Design review of a helical minibinder against a Belliella DUF4843 protein

The target was a DUF4843 domain-containing protein from Belliella, and the sequence used may represent a single domain of it. Its site consisted mostly of loops, with a few strand residues, and was rich in asparagine, threonine and arginine.

Target sequence: MKNFKYIIFLILCSLTTTACFEVYEERYSFTDKLVEFQNAVVTNNATGRNYPLINQRTVGTVSYQVNLIGGHMAQDQEISYRILEEESNAESGVHYSIANAGTFTIPANSSFGYIEVERLAFERPGSTNFILVLELEGNENVAPSNNHMRIGISL

Starting binder, 92 residues: SYEEELKNKLKVIKIFRRRLEIFLEEVEETKPTPEELVKMTDEMMNDFLYDVEKNEEEIGLPPEALDDLLNPLQNILYNIVKEIIEIIKEQQ

This is the structural model for those sequences.
Amino acid sequence: MKNFKYIIFLILCSLTTTACFEVYEERYSFTDKLVEFQNAVVTNNATGRNYPLINQRTVGTVSYQVNLIGGHMAQDQEISYRILEEESNAESGVHYSIANAGTFTIPANSSFGYIEVERLAFERPGSTNFILVLELEGNENVAPSNNHMRIGISL
Amino acid sequence: SYEEELKNKLKVIKIFRRRLEIFLEEVEETKPTPEELVKMTDEMMNDFLYDVEKNEEEIGLPPEALDDLLNPLQNILYNIVKEIIEIIKEQQ
């Protein structure tokens, strides 16, 4: 069996995801601005979590794109984020480094900001996975997206 | 070359297949609760990622290409586990 029922199931699941779009016009009066992780939009959540896990398994820096939804703004926006400590076991200065932890900027007239995470060299004890979970907080003008405000980074 | 890249990517996929086979046998044997299954899923993924890391030189993919392959394999596992959880819930 070539898993036809799983293919049909996946098609049905993708069809049901369009139902959320129908609520948009009833709920929003047109000006809410949101921030979301691009990886949270395009990647399924990890089992038992409400965010995806994204691999950054080699030494180096990766930029994680954050999208501004709802149109450009005339001034730079300083966006706050935090490390979700209860979901994270990675340690700053041991597994990763973030130079300006806690905020990043979405420039005026842009839809994008970036959080840069440096994966450090470390000795892995057994098969232990080190996870860094980031959660967007937004600012006074921009709210975090409920469904896409978190990613986990697997180091 | 296409043939070399395919060969190298298949090495990773074969490691994933082996870990998935072991995982599915454990699920069938132990009949875990959904909570236990989440933990088993994490363990399988951790072991798979470690196997890939230990064999990084033999695999021969550049780091960026390797991460790009690991992510969809993880999503496959998460989709399989989602289906298993639904089956377990129907038996309650």

None of these binders was made or assayed, so every structure and binding effect described here is a computed prediction.

The starting binder met the target with its second and third helices. On helix 2, Asp42 formed a salt bridge with target Arg49, Glu53 paired with target Arg57 and Arg124, and Tyr50 lay against target Arg124, Gly126 and Ser127. On helix 3, Asn71 and Gln74 hydrogen-bonded to the target strand carrying Leu53 and Asn55. Each candidate was built from and compared with the reference, the best design up to that point, beginning with this one.

Pro63 to Ile, in binder helix 3, was predicted to impair binding severely. Proline had rested against target Thr58, whereas isoleucine lay against target Arg57. Binder Tyr50 also lost its contact with target Arg124, as did binder Tyr78 with target Thr47, suggesting that the branched side chain shifted the fit well beyond its own position.

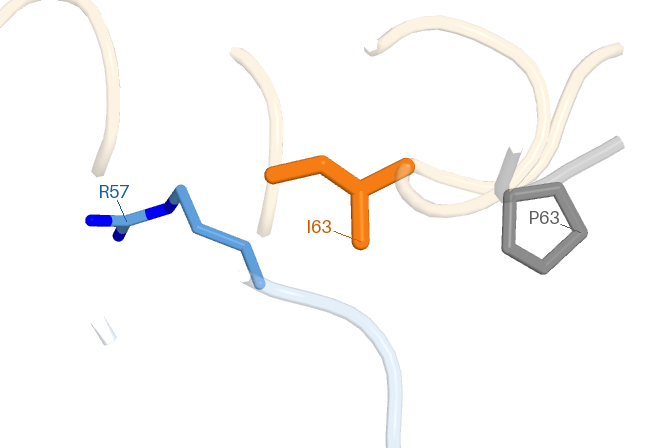
Pro63 to Ile beside target Arg57, with the old binder laid onto the new pose, the old side chain gray, the new one orange and the target blue. These views use one predicted model apiece and draw its polar contacts as dashes; the description keeps to bonds found in a majority of the models.

Asn46 to His in helix 2, together with Asn75 to His in helix 3, was computed to be highly unfavorable. His46 traded a contact with target Ser127 for a hydrogen bond to Asn129, and His75 settled against target Thr43 and Asn44, which asparagine had only grazed. However, hydrogen bonds from binder Asp47 to target Ser127 and from binder Gln74 to the target Leu53 backbone disappeared, along with Tyr50's contact with target Arg124. These losses may have outweighed the gains, though neither histidine could be blamed individually.

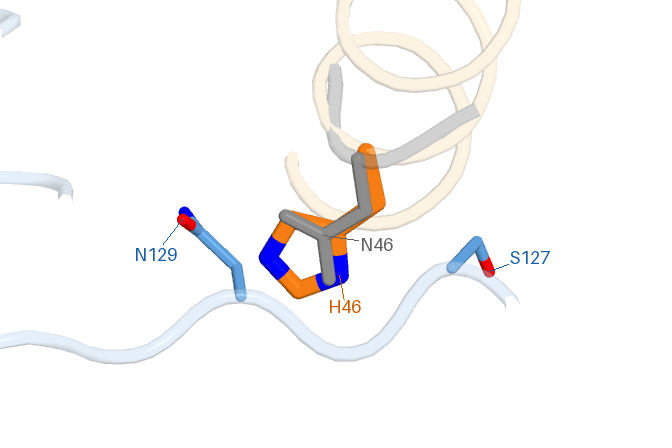
Asn46 to His, with target Ser127 and Asn129.

Combining Tyr50 to Trp with Glu53 to Met was predicted to weaken binding greatly. Tryptophan kept the tyrosine's packing partners, but methionine only brushed target Arg57 and could not replace the glutamate's salt bridges. Binder Asp47 also lost its hydrogen bond to target Ser127. Removing a negative charge beside the arginines was a plausible cause, although the larger ring may have contributed.

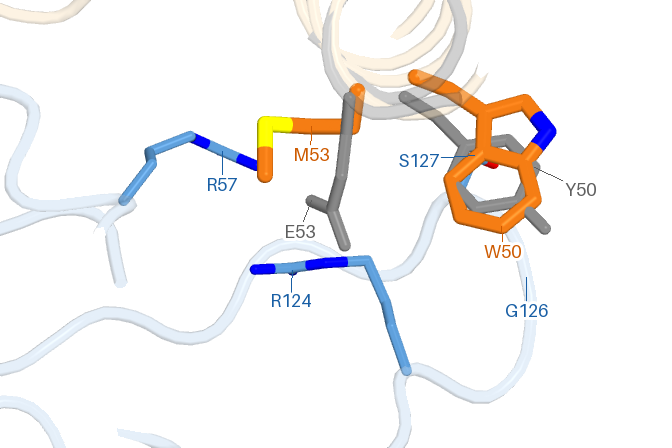
Tyr50 to Trp and Glu53 to Met, with target Arg57, Arg124, Gly126 and Ser127.

Leu49 to Met, in helix 2, was predicted to impair binding. Either side chain packed against target Arg57, but with methionine, binder Tyr50 no longer reached target Arg124. The branched, less flexible leucine may have held this region in place better.

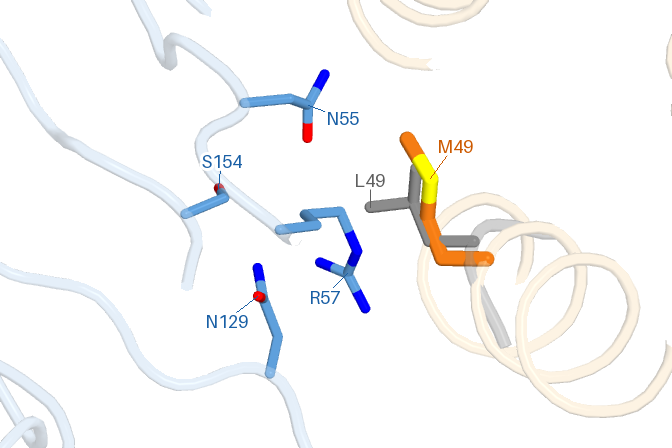
Leu49 to Met among target Asn55, Arg57, Asn129 and Ser154.

Asn46 to Ile was predicted to be tolerated, with little change in binding. Isoleucine extended the contact from target Ser127 to Thr128 and Asn129, and binder Asp67 came to rest against target Arg57. The added contact brought no evident benefit, perhaps because this polar loop offered little to a hydrophobic side chain, and the substitution was not kept.

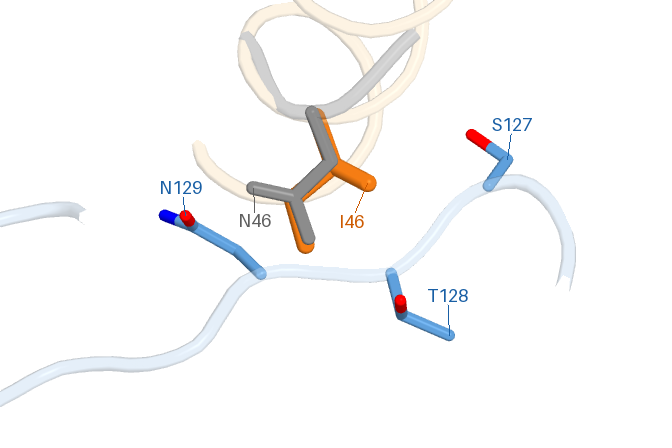
Asn46 to Ile beside target Ser127, Thr128 and Asn129.

The candidate carrying Glu53 to Gln and Glu86 to Lys was computed to be strongly unfavorable. Glutamine hydrogen-bonded to target Arg124, but the salt bridges were gone, as were the contacts of binder Asp47 with target Ser127 and binder Tyr50 with target Arg124. Position 86, in helix 3, had no stable target contact in either form. Since glutamine nearly preserves glutamate's shape, the result pointed to a need for charge at 53, although an added lysine could also be unwelcome against an arginine-rich site.

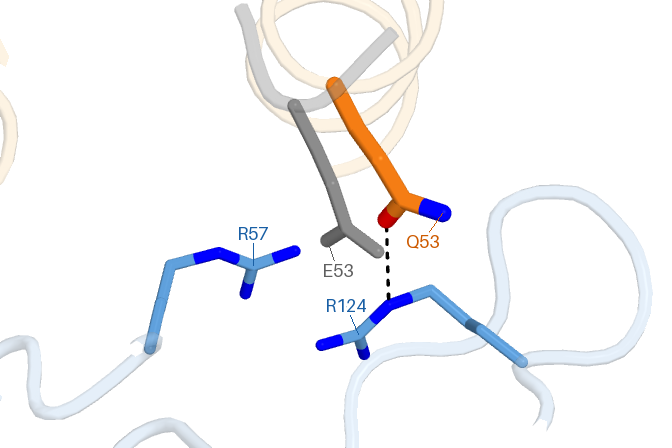
Glu53 to Gln, with target Arg57 and Arg124.

Leu49 to Asp with Tyr78 to Thr was predicted to be very damaging. Aspartate replaced packing against target Arg57 with a salt bridge and hydrogen-bonded to target Asn129, while binder Asn46 and Asp67 also gained contacts. In helix 3, however, the short threonine only skimmed the target loop where tyrosine had covered Ala46 and Thr47, and binder Tyr50 parted from target Arg124. Lost aromatic packing or the cost of burying aspartate could each have cancelled the new polar bonds.

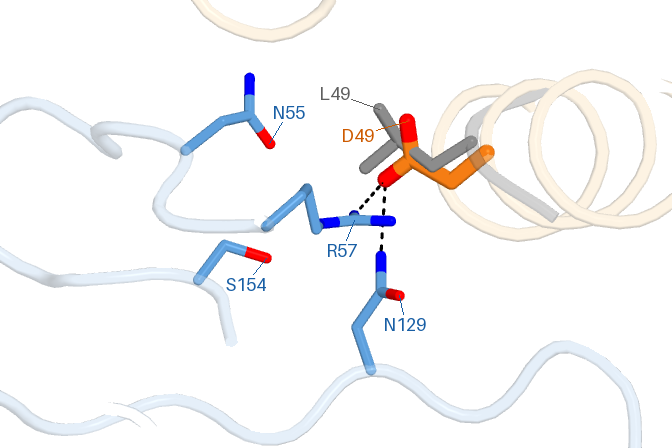
Leu49 to Asp, with target Asn55, Arg57, Asn129 and Ser154.

Pairing Leu49 to Tyr with Glu86 to Lys was predicted to weaken binding sharply. Tyrosine stayed against target Arg57 and added packing and a hydrogen bond with target Asn55, while Lys86 found no lasting partner. Binder Glu53 lost its salt bridge to target Arg57, Gln74 its hydrogen bond to target Asn55, and Tyr50 its contact with target Arg124. The large ring probably disturbed its neighbors' interactions, though its effect was not separated from the lysine's.

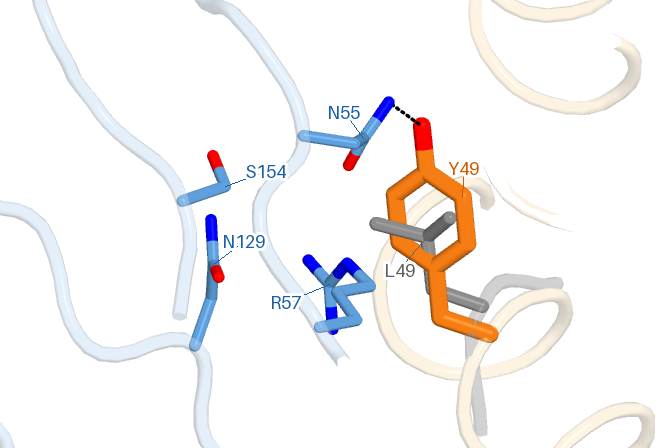
Leu49 to Tyr, with target Asn55, Arg57, Asn129 and Ser154.

Glu53 to Tyr and Leu70 to His were together computed to be highly unfavorable. They removed the charge that paired with target Arg57 and Arg124 and the helix 3 leucine that lay against target Asn55. The binder could not be placed reliably, so the new contacts were unknown.

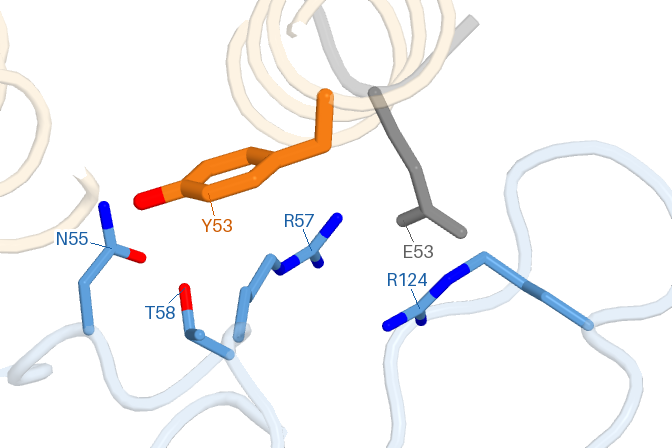
Glu53 to Tyr, with target Asn55, Arg57, Thr58 and Arg124.

Asn46 to Gln combined with Pro63 to Glu was predicted to impair binding greatly. Position 46 moved its contact from target Ser127 to Asn129, Glu63 remained against target Thr58, and binder Tyr50 lost touch with target Arg124. These modest changes did not fully explain so large a decline.

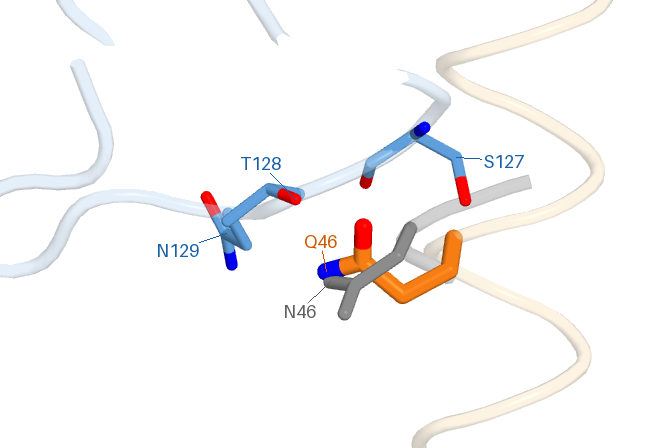
Asn46 to Gln beside target Ser127, Thr128 and Asn129.

Pro63 to Gly was predicted to improve binding. Glycine made only glancing contact with target Thr58, where proline had packed, but binder Asp67 gained a contact with target Gln56. Given the poor results of the candidates with isoleucine or glutamate here, a small, flexible residue may have let helix 3 settle more comfortably. This candidate became the reference.

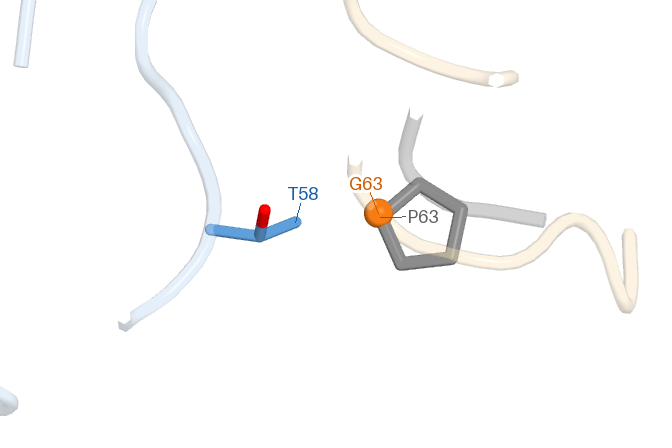
Pro63 to Gly beside target Thr58.

On that background, Glu56 to Ile with Asn75 to Gln was predicted to strengthen binding. In helix 2, Glu56 had just grazed target Thr58, and isoleucine made no stable contact. Gln75, one methylene longer than asparagine, turned a marginal approach to target Thr43 and Asn44 into packing and a hydrogen bond to the Asn44 backbone. That extra reach offered a plausible explanation, but neither substitution was tried alone. Both joined Gly63 in the new reference.

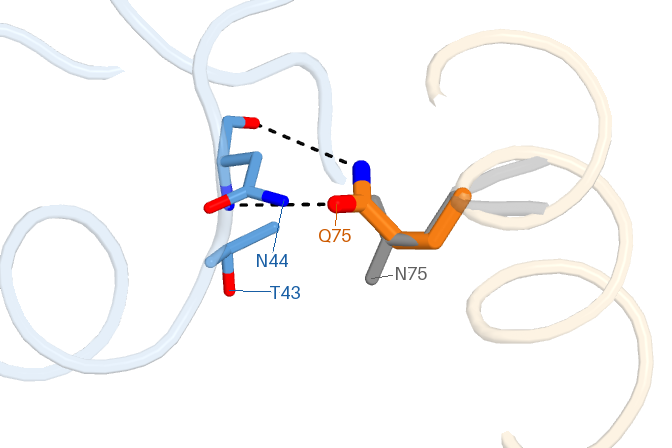
Asn75 to Gln, with target Thr43 and Asn44.

Glu3 to Gly and Leu10 to Met, both in helix 1, were computed to be roughly neutral as a pair. Neither position engaged the target before or after, although binder Gln75 lost its packing against target Asn44. The reference was retained.

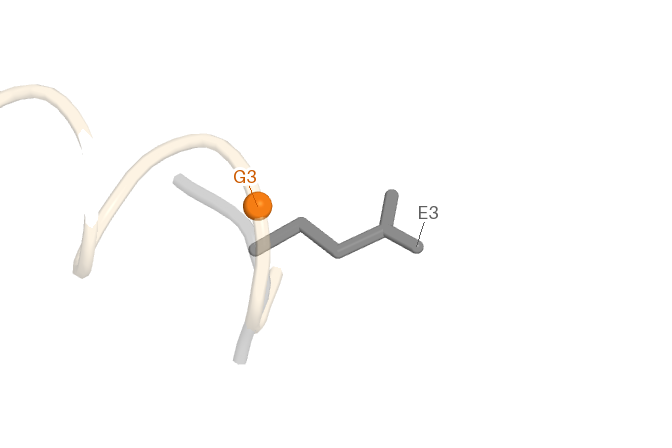
Glu3 to Gly, with no target residue near enough to draw.

Leu37 to Val with Asp51 to Glu was predicted to be tolerated, without a gain. These conservative helix 2 substitutions fell at positions with no persistent target contact in either form, and they were not carried forward.

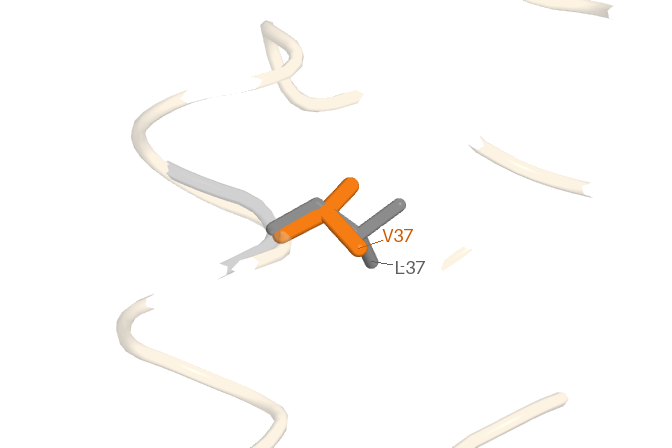
Leu37 to Val, with no target residue in range.

Glu21 to Gly left predicted binding essentially unchanged and was not kept. Neither residue at this helix 1 position held a contact with the target. Glycine generally destabilizes helices, but no such cost was apparent in this comparison.

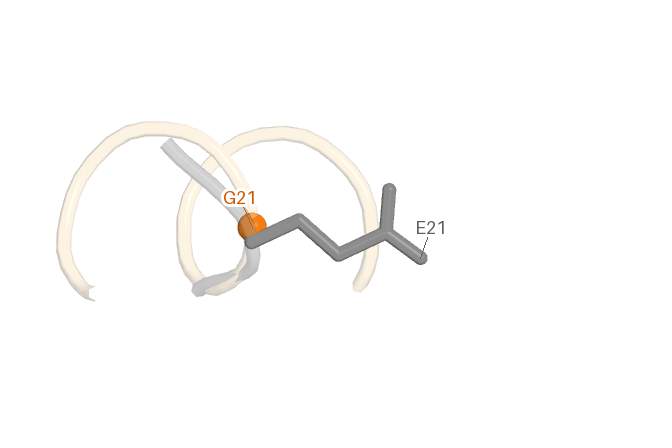
Glu21 to Gly, with no target residue close enough to show.

Glu21 to Gly together with Pro72 to Gln was also predicted to have little effect on binding. Position 72 sat next to the interface residue Asn71 in binder helix 3, yet neither substituted position made steady target contact before or after. Binder Gln75 lost its packing against target Asn44, and the reference stood.

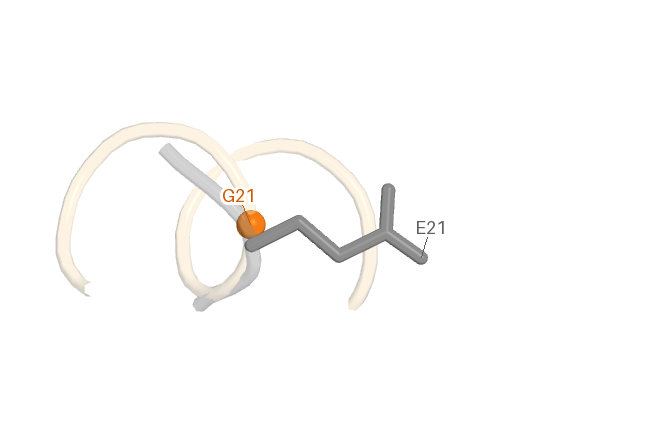
Glu21 to Gly in the paired candidate, with no target residue nearby.

The best design overall carried Glu56 to Ile, Pro63 to Gly and Asn75 to Gln. Together these were predicted to improve binding greatly over the starting binder, and the interface was modelled with confidence.

Final binder: SYEEELKNKLKVIKIFRRRLEIFLEEVEETKPTPEELVKMTDEMMNDFLYDVEKNIEEIGLPGEALDDLLNPLQQILYNIVKEIIEIIKEQQ

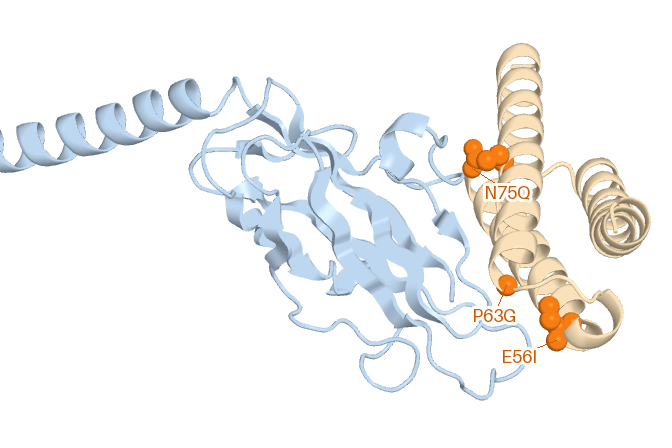
The final complex, with the target pale blue, the binder pale orange and the side chains that differ from the start as orange spheres.

Against this target, the predictions favored acidic side chains facing the arginines and amides facing the asparagines and exposed backbone. On binder helix 2, that meant Asp42 for target Arg49, Glu53 for target Arg57 and Arg124, and Asp47 for a hydrogen bond to target Ser127. On helix 3, Asp67 bonded to the target Arg57 backbone, Asn71 and Gln74 held the target strand around Asn55, and Gln75 and Asn79 engaged target Asn44. Packing came from the binder's aliphatic Val38, Leu49, Leu70 and Val81 and its aromatic Tyr50 and Tyr78. Among the residues tried, glycine was preferred at 63 and leucine at 49, while the helix 1 substitutions made little difference.

The predictions disfavored isoleucine at binder position 63 and every candidate that replaced Leu49, Glu53 or Tyr78, although the evidence for the last two came only from paired substitutions. Loss of the contact between binder Tyr50 and target Arg124 was a recurring warning sign. New hydrogen bonds or salt bridges did not rescue candidates that gave up established interactions, and the favored designs added contacts while keeping that network intact.